Reading substitutions at an antibody interface with a DUF3006 protein

The target is a DUF3006 domain-containing protein from Oscillospiraceae, or possibly one domain of it.

Target sequence: MIHLSIDRFEGDYAVCENSGGEMSDILICLLPKGIKEGDIVALHDDGHYEFDIAETERRRKEIIDLQNKLFEE

The binder is an antibody Fv, starting as: VH: QVQLQQSGAELVKPGASVKLSCTPSGFTITYYLIQWVKQRPEQGLEWIGRISPGSGNTKYDPKFQGKATITADTSSNTAYLQLSSLTSEDTAVYYCASMWLFIIPRGSKNYWGQGTTVTVSS VL: DIEMTQSPSSLGVSVGEKVTMSCKSSQNLLYEEKGMSSLAWYQQKPGQSPKLLIYWESYRFSGVPDRFTGTGSGTDFTLTISSVKAEDLAVYYCQQFSHYPYTFGAGTKLELK

Computed backbone of the complex, before any changes:
């Protein structure tokens, strides 16, 4: 199972980033409906995509926590 | 550039084993799926199986169970196909290919490796 | 296993002609949630490795000329070359990726006169 962050949309493709910072393209029609920039999807070994709600929420919390620390300084 | 580089040609005797390698450049193997395909001389393509290098999980065509073993070494960024108990029926070109059907590394222009010829001769 | 049947096995054409070739699967390949079939087409020129032409039934891979068109339904698929060029001499394979093992068709050989 591979986690990918949605960076942006270009034409028929979502541009995605893996945990190593490498960029890939995914056909938008393969992604779960309602996927937005910043969402995390999981690619399963059989090629299907699933919205990873828990990982999406975890990463959003990390970003909020980092922003709060930067603004306290 | 993004590509898959395969090991060189093999000339082997019946009963031996051989291990073929497939090394991508331009992407890290753990984030993709790698498949292996056989093509006998003047014949069509046969799917052998695939690996998810990040987890090590494999799937095989039942026809290759016991013949083929697919592995990956994430530290060397390389996938492998081992063929055991070789016979003349194993004489073929063997390709590795990324499963770019699902996800495409940016900058990639090649889906398949160049192929490795295995010749089993008595 | 899903059987993939390609026809014709070989086909002779002249430059500029329209070509169609068939791929039929023994099972429905439709990914119903997405409305697309798990079907790919490959081109293999003499002495070369295969190249992806079409995936998910009808999507051209990057760099593939628009003279190549994939169409079909859940079990019946067609690859069309609208105006054949000399460089299109190859064997064309279909592959299903709906169920393991991901089987290939036997190929259609395109020969130019």
């Amino acid at each position: 199972m591979i986690h990918l962050s949605i960076d942006r949309f270009e034409g028929d493709y979502a541009v995605c980033e893996n945990s190593g910072g490498e960029m890939s393209d995914i056909l938008i029609c393969l992604l779960p409906k309602g996927i937005k920039e910043g969402d995390i999807v999981a690619l399963h070994d059989d090629g299907h995509y699933e919205f990873d709600i828990a990982e999406t929420e975890r990463r959003r919390k990390e970003i909020i926590d980092l922003q709060n620390k930067l603004f306290e300084e | 550039q993004v590509q898959l580089q395969q090991s060189g040609a093999e000339l082997v005797k019946p009963g031996a084993s051989v291990k073929l390698s497939c090394t991508p450049s331009g992407f890290t193997i753990t984030y993709y799926l790698i498949q292996w395909v056989k093509q006998r001389p003047e014949q069509g393509l046969e799917w052998i199986g695939r690996i998810s290098p990040g987890s090590g999980n494999t799937k095989y065509d039942p026809k290759f169970q016991g013949k083929a073993t697919i592995t990956a070494d994430t530290s060397s960024n390389t996938a492998y196909l081992q063929l055991s108990s070789l016979t003349s029926e194993d004489t073929a070109v063997y390709y590795c290919a990324s499963m770019w059907l699902f996800i495409i590394p940016r900058g990639s222009k090649n889906y398949w490796g160049q192929g490795t010829t295995v010749t089993v001769s008595s | 296993d899903i059987e993939m049947t390609q026809s014709p096995s070989s086909l002779g054409v002249s430059v500029g002609e329209k070509v169609t070739m068939s791929c039929k699967s023994s099972q429905n390949l439709l990914y119903e949630e997405k409305g697309m079939s798990s079907l790919a087409w490959y081109q293999q020129k003499p002495g070369q490795s295969p190249k992806l032409l079409i995936y998910w039934e009808s999507y051209r891979f990057s760099g593939v000329p628009d003279r190549f068109t994939g169409t079909g339904s859940g079990t019946d698929f067609t690859l069309t070359i609208s105006s054949v060029k000399a460089e299109d001499l190859a064997v064309y394979y279909c592959q299903q990726f709906s169920h393991y093992p991901y089987t290939f068709g036997a190929g259609t050989k395109l020969e130019l006169k």

Binder residues carry the prefix H: (heavy chain) or L: (light chain), and unprefixed residues belong to the target. Numbering runs sequentially along each chain rather than following an antibody scheme.

The site consists largely of strands, including E22 to L27, together with helical C29 and L30 and loops around G20 and D45. It mixes acidic side chains, hydrophobic patches and accessible backbone. All structures and outcomes here are computed predictions, so real binding may differ.

Each round alters the template, the best design so far, which begins as the starting Fv.

1. Problem: Is the H:T30W/L:K34F variant predicted to bind more tightly or more loosely than the template? Solution: Far more loosely. In the template, H:T30 only grazes I2, while L:K34 rests against L30 and hydrogen-bonds to the L31 backbone. Phenylalanine has no side-chain donor for that bond, and tryptophan adds considerable bulk. Either could matter, but the variant cannot be reliably placed on the target. The template stays.

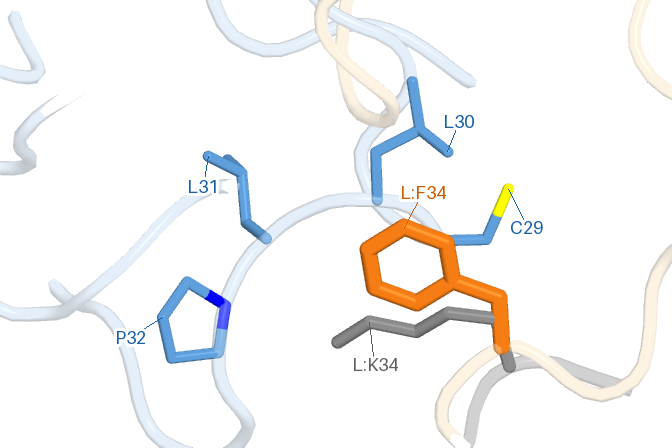
L:K34F is laid onto the earlier pose near C29, L30, L31 and P32, with the old side chain gray, the new one orange and target residues blue. The close-ups each come from a single predicted structure, whose polar contacts are dashed; a bond that most other predictions lack is treated as absent in the text.

2. Problem: How does H:F27L/H:P105L rate as a modification to predicted binding? Solution: Very harmful, most likely. H:F27 lightly touches E22, and H:P105 brushes M23 and S24. Such faint contacts do not explain the loss, and the variant's pose is uncertain. Proline may help shape CDR-H3, but its role is not isolated here. Neither substitution is kept.

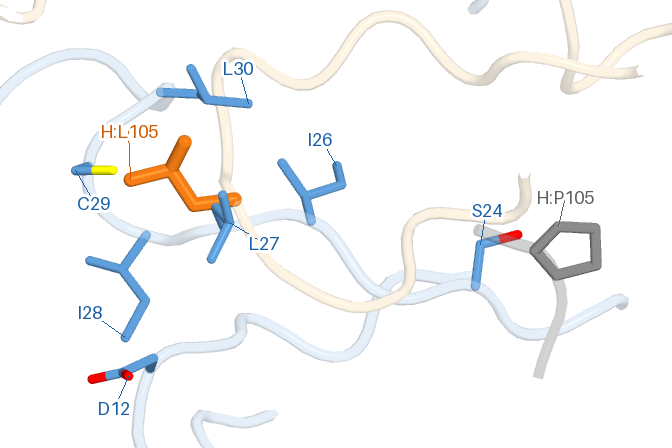
H:P105L is overlaid on the earlier pose, with target residues including S24, I26 and L27.

3. Problem: How does H:L101D/L:Y55I/L:Y100M affect the computed favourability of binding? Solution: It falls steeply. Framework residue L:Y55 hydrogen-bonds to Y13 and lies against L27, L:Y100 bonds to the D45 backbone, and H:L101 skims L30. No dependable new pose emerges. Removing both tyrosine hydroxyls could be costly, as could bringing aspartate toward an acidic target. The template is unchanged.

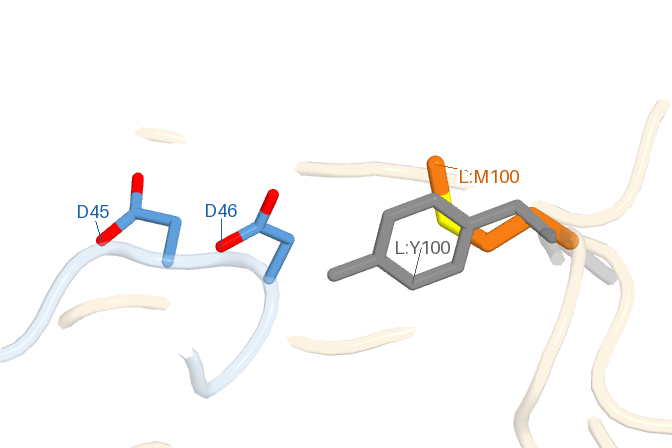
L:Y100M is superimposed on the earlier pose beside D45 and D46.

4. Problem: Would H:G54S be expected to disrupt binding? Solution: Yes, severely. H:G54 in CDR-H2 has no persistent target contact, and the serine variant has no trustworthy pose, so contacts offer no explanation. Glycine permits unusual backbone angles, which might matter in this particular template. The substitution is set aside.

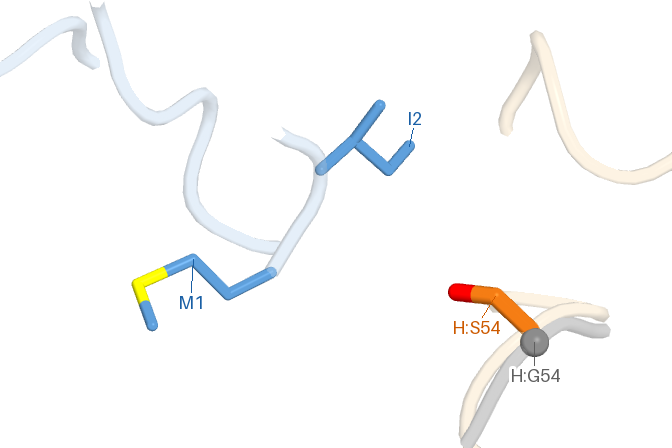
H:G54S is laid onto the earlier pose near M1 and I2.

5. Problem: What is the predicted net effect of H:Y31D/H:F102I on binding? Solution: A large net loss. H:Y31 lies against N18 and G20 and hydrogen-bonds to S19 and the G20 backbone. H:F102 covers L43 and G47 while its backbone bonds to Y49. The new contacts are unresolved, but exchanging broad rings for smaller side chains plausibly sacrifices packing at either site. The template stands.

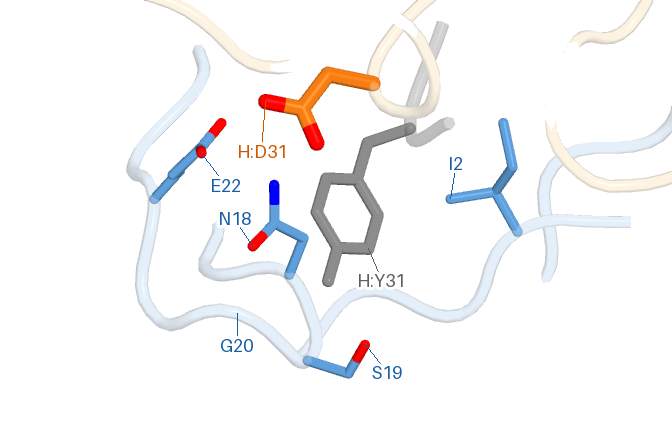
H:Y31D is overlaid on the earlier pose with I2, N18, S19, G20 and E22.

6. Problem: Is H:Y32Q/H:I103V/H:P105R better, worse or the same as the template for modelled binding? Solution: Worse. H:Y32 hydrogen-bonds to S24, H:I103 nestles against L4, S24 and L43, and H:P105 just reaches M23 and S24. Valine shortens a hydrophobic contact, glutamine changes the hydrogen-bonding geometry, and arginine frees the backbone. Without a reliable pose, each remains only a possible cause. None is carried forward.

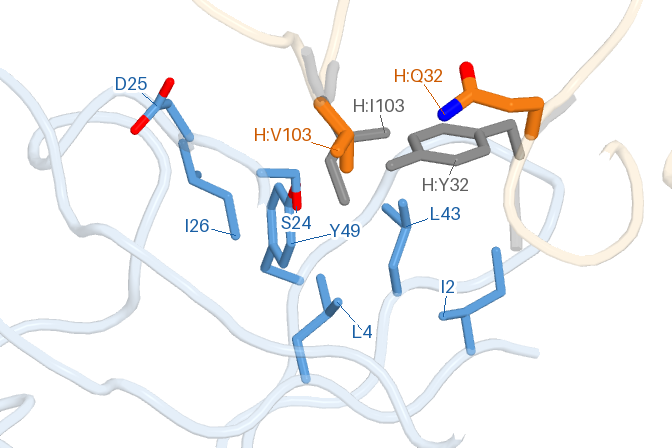
H:I103V/H:Y32Q is shown with target residues including L4, S24 and L43.

7. Problem: Relative to the template, is H:T30K/H:L101Q predicted to give a tighter or a looser binder? Solution: A much tighter one. H:K30 grazes I2 and H:Q101 grazes L30, just as their predecessors do. Elsewhere, L:K34 gains a hydrogen bond to the C29 backbone. Lysine may complement the target's overall negative charge, and neutral, polar glutamine may suit a position with little target packing. The direct contacts cannot say which helps. Both enter the template.

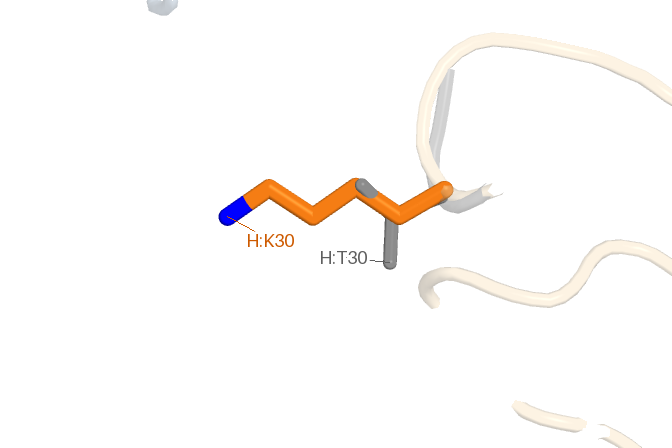
H:T30K is shown with no target residue near enough to draw.

8. Problem: How should H:G54S/H:N110D/L:Y31N be rated for its expected effect on binding? Solution: Beneficial, most likely. H:S54 now brushes M1 and I2, while H:110 has no lasting target contact before or after. L:N31 gives up the tyrosine's packing against L30, and L:K34 loses its bonds to the C29 and L31 backbones. These changes do not account for the gain. H:G54S fares badly alone in round 4, so its effect appears to depend on the surrounding sequence. This variant becomes the template.

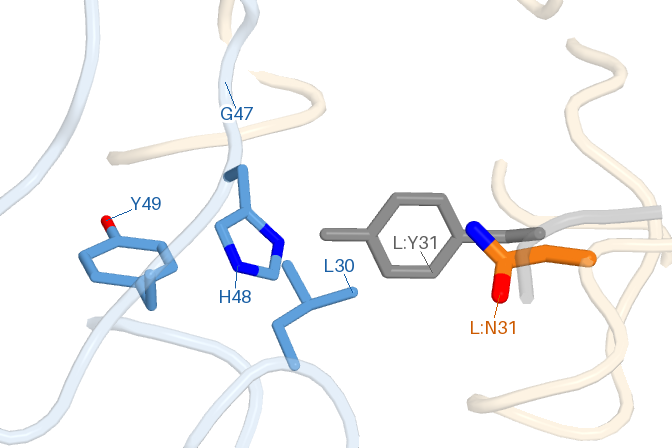
L:Y31N is shown with L30, G47, H48 and Y49.

9. Problem: How is the predicted thermodynamic favourability of binding affected by H:F102H/H:I104D? Solution: It drops sharply. H:F102 rests on G47 and bonds through its backbone to Y49, while H:I104 pairs backbone to backbone with D25. The variant's placement is uncertain. Aspartate could be repelled by D25, and histidine offers a smaller, more polar packing surface. Both are discarded.

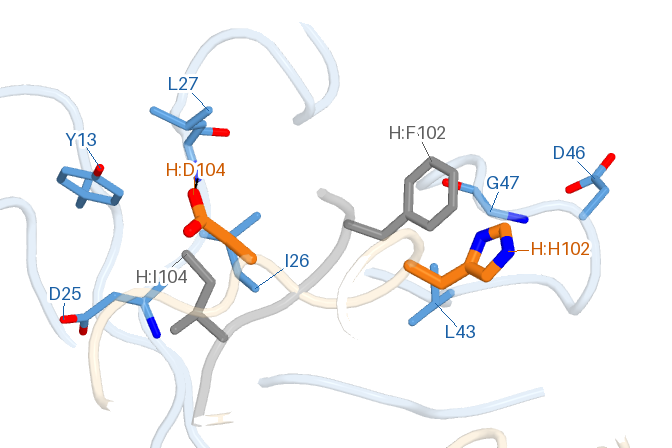
H:F102H/H:I104D is shown with target residues including Y13, D25, L43 and G47.

10. Problem: Would H:W100P disrupt binding in the model? Solution: No, it enhances predicted binding. Neither tryptophan nor proline makes sustained target contact here. However, H:I104 gains packing against D25, while H:N57 loses its hydrogen bond to D45. The benefit is probably indirect, perhaps because proline restricts CDR-H3 to a shape that fits the target strand. H:W100P joins the template.

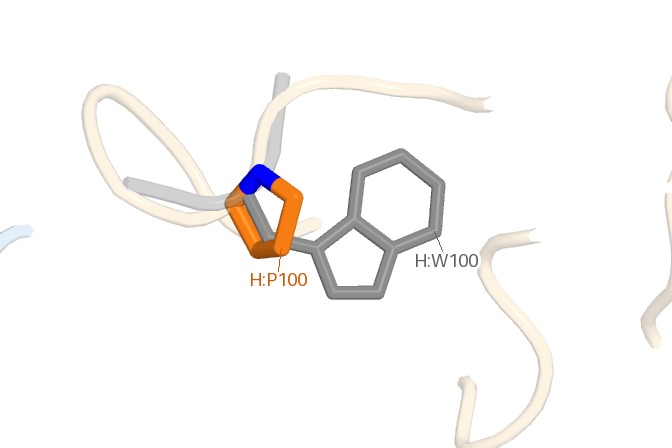
H:W100P is shown with no target residue within drawing range.

11. Problem: What net effect on binding is expected from H:F102Y/H:I103L/L:M36V? Solution: A net loss. H:Y102 retains the G47 and Y49 contacts, H:L103 keeps L4, S24 and L43 and adds I26, and L:V36 still meets C29. H:N57 regains its D45 bond and H:R106 reaches S24, but L:Y55 loses its packing against L27. The contacts give no clear cause, and even conservative substitutions may disturb a close fit. The template stays.

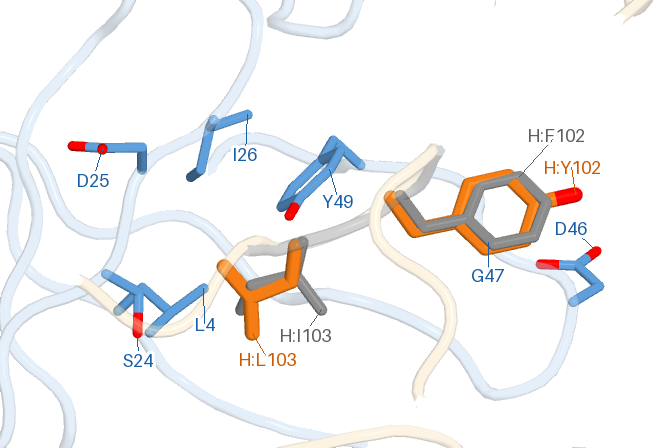
H:I103L/H:F102Y is shown with target residues including L4, S24, I26, G47 and Y49.

12. Problem: Is H:Y31N/H:S52R predicted to bind better than, worse than or the same as the template? Solution: Far worse. H:N31 keeps N18 and bonds to E22, but forfeits the tyrosine's contacts with S19 and G20. H:S52 touches and hydrogen-bonds to D45; arginine instead forms a salt bridge with it, presses against M1, I2 and D45, and bonds to the backbone of target H44. H:S55 loses its D45 bond, while L:Y100 gains one to that residue's backbone. The missing ring or crowding around D45 may outweigh the salt bridge. Neither substitution is retained.

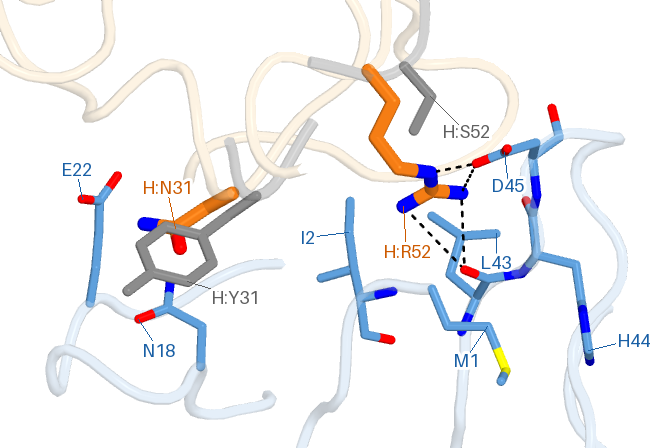
H:Y31N/H:S52R is shown with target residues including N18, E22, H44 and D45.

13. Problem: Does H:Y32I make modelled binding tighter or looser? Solution: Much looser. The hydrogen bond to S24 disappears, and isoleucine finds no stable contact. Neighbouring H:Y31 lets go of G20, and H:R50 loses its bond to the D45 backbone. New packing of H:F27 against E22, H:F102 against L43 and H:R106 against S24 does not compensate. This lone substitution suggests that tyrosine's reach and hydroxyl both engage S24 and help seat CDR-H1. The template keeps H:Y32.

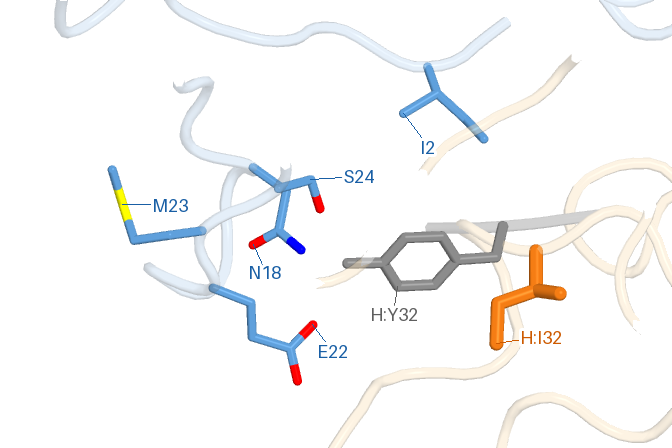
H:Y32I is shown with I2, N18, E22, M23 and S24.

14. Problem: How does H:F27L/H:K30S/L:W56A rate for predicted binding? Solution: Strongly harmful, most likely. H:27 and H:30 keep their glancing contacts with E22 and I2, respectively. L:W56 covers L27 and L30, whereas alanine scarcely reaches L27. Elsewhere, H:Y32 gains a bond to E22, H:R106 meets S24 and L:K34 meets C29. Uncovering the leucines is a plausible cause, although the heavy-chain changes may contribute. The template is unchanged.

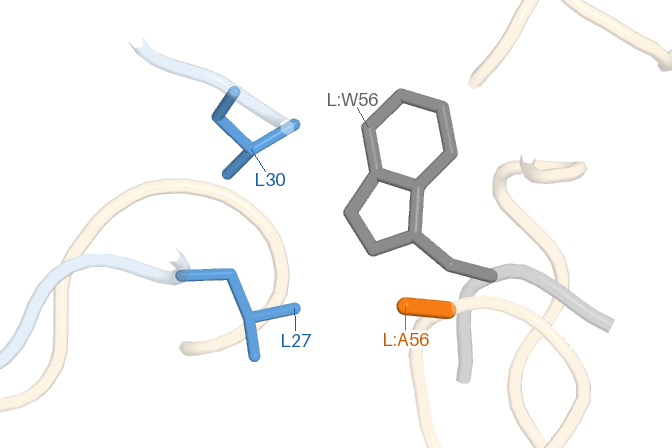
L:W56A is shown beside L27 and L30.

15. Problem: What does H:S52Q/L:W56V do to the computed favourability of binding? Solution: It lowers it greatly. H:Q52 preserves serine's bond and packing with D45 and adds I2, but H:R50 loses its packing against D45. L:V56 holds L27 but loses L30. Meanwhile, L:K34 shifts its hydrogen bond from the L30 backbone to that of L31, and H:R106 meets S24. With rounds 12 and 14, this suggests a preference for a small H:52 and a large L:56, though neither is tested alone. The template stands.

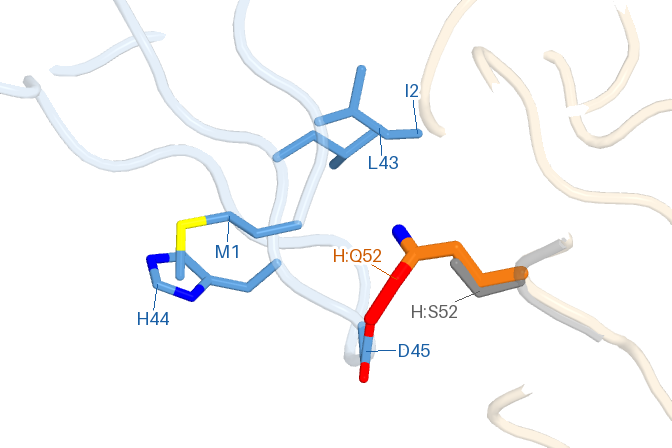
H:S52Q is shown with target residues M1, I2, L43, H44 and D45.

The best design is the template from round 10, carrying H:T30K/H:G54S/H:W100P/H:L101Q/H:N110D/L:Y31N. It is predicted to bind far better than the start, and its interface is modelled with confidence.

Final sequence: VH: QVQLQQSGAELVKPGASVKLSCTPSGFTIKYYLIQWVKQRPEQGLEWIGRISPSSGNTKYDPKFQGKATITADTSSNTAYLQLSSLTSEDTAVYYCASMPQFIIPRGSKDYWGQGTTVTVSS VL: DIEMTQSPSSLGVSVGEKVTMSCKSSQNLLNEEKGMSSLAWYQQKPGQSPKLLIYWESYRFSGVPDRFTGTGSGTDFTLTISSVKAEDLAVYYCQQFSHYPYTFGAGTKLELK

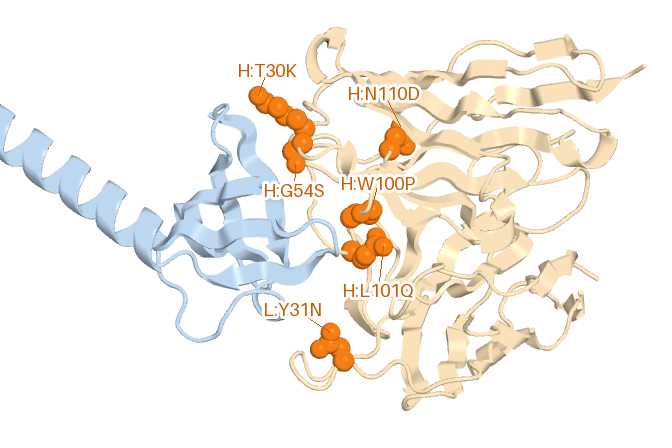
The whole final complex shows the target in pale blue and the binder in pale orange, with side chains that differ from the start as orange spheres.

The predictions favour a binder that lays CDR-H3 along the target's M23 to D25 strand. H:I104 and H:R106 supply backbone hydrogen bonds, and H:R106, never varied here, forms salt bridges with E10 and D25 despite nearby R8. Hydrophobic H:F102 covers G47, and H:I103 meets L4 and L43. In CDR-H1, H:T28 bonds to E22, and tyrosines suit H:31, at N18 to G20, and H:32, at S24, where the evidence is most direct.

Around D45, the predictions favour small hydrogen-bonding serines at H:52 and H:55 beside H:R50. Over L27, C29 and L30, they favour the broad aromatic surfaces of L:Y55, L:W56 and L:Y59.

The predicted gains come mostly from positions with little direct contact: proline at H:100, lysine at H:30 together with glutamine at H:101, and the combination in round 8. The models argue against shrinking the central aromatics, enlarging H:52 or placing an acid beside D25, although most of that evidence comes from combined substitutions.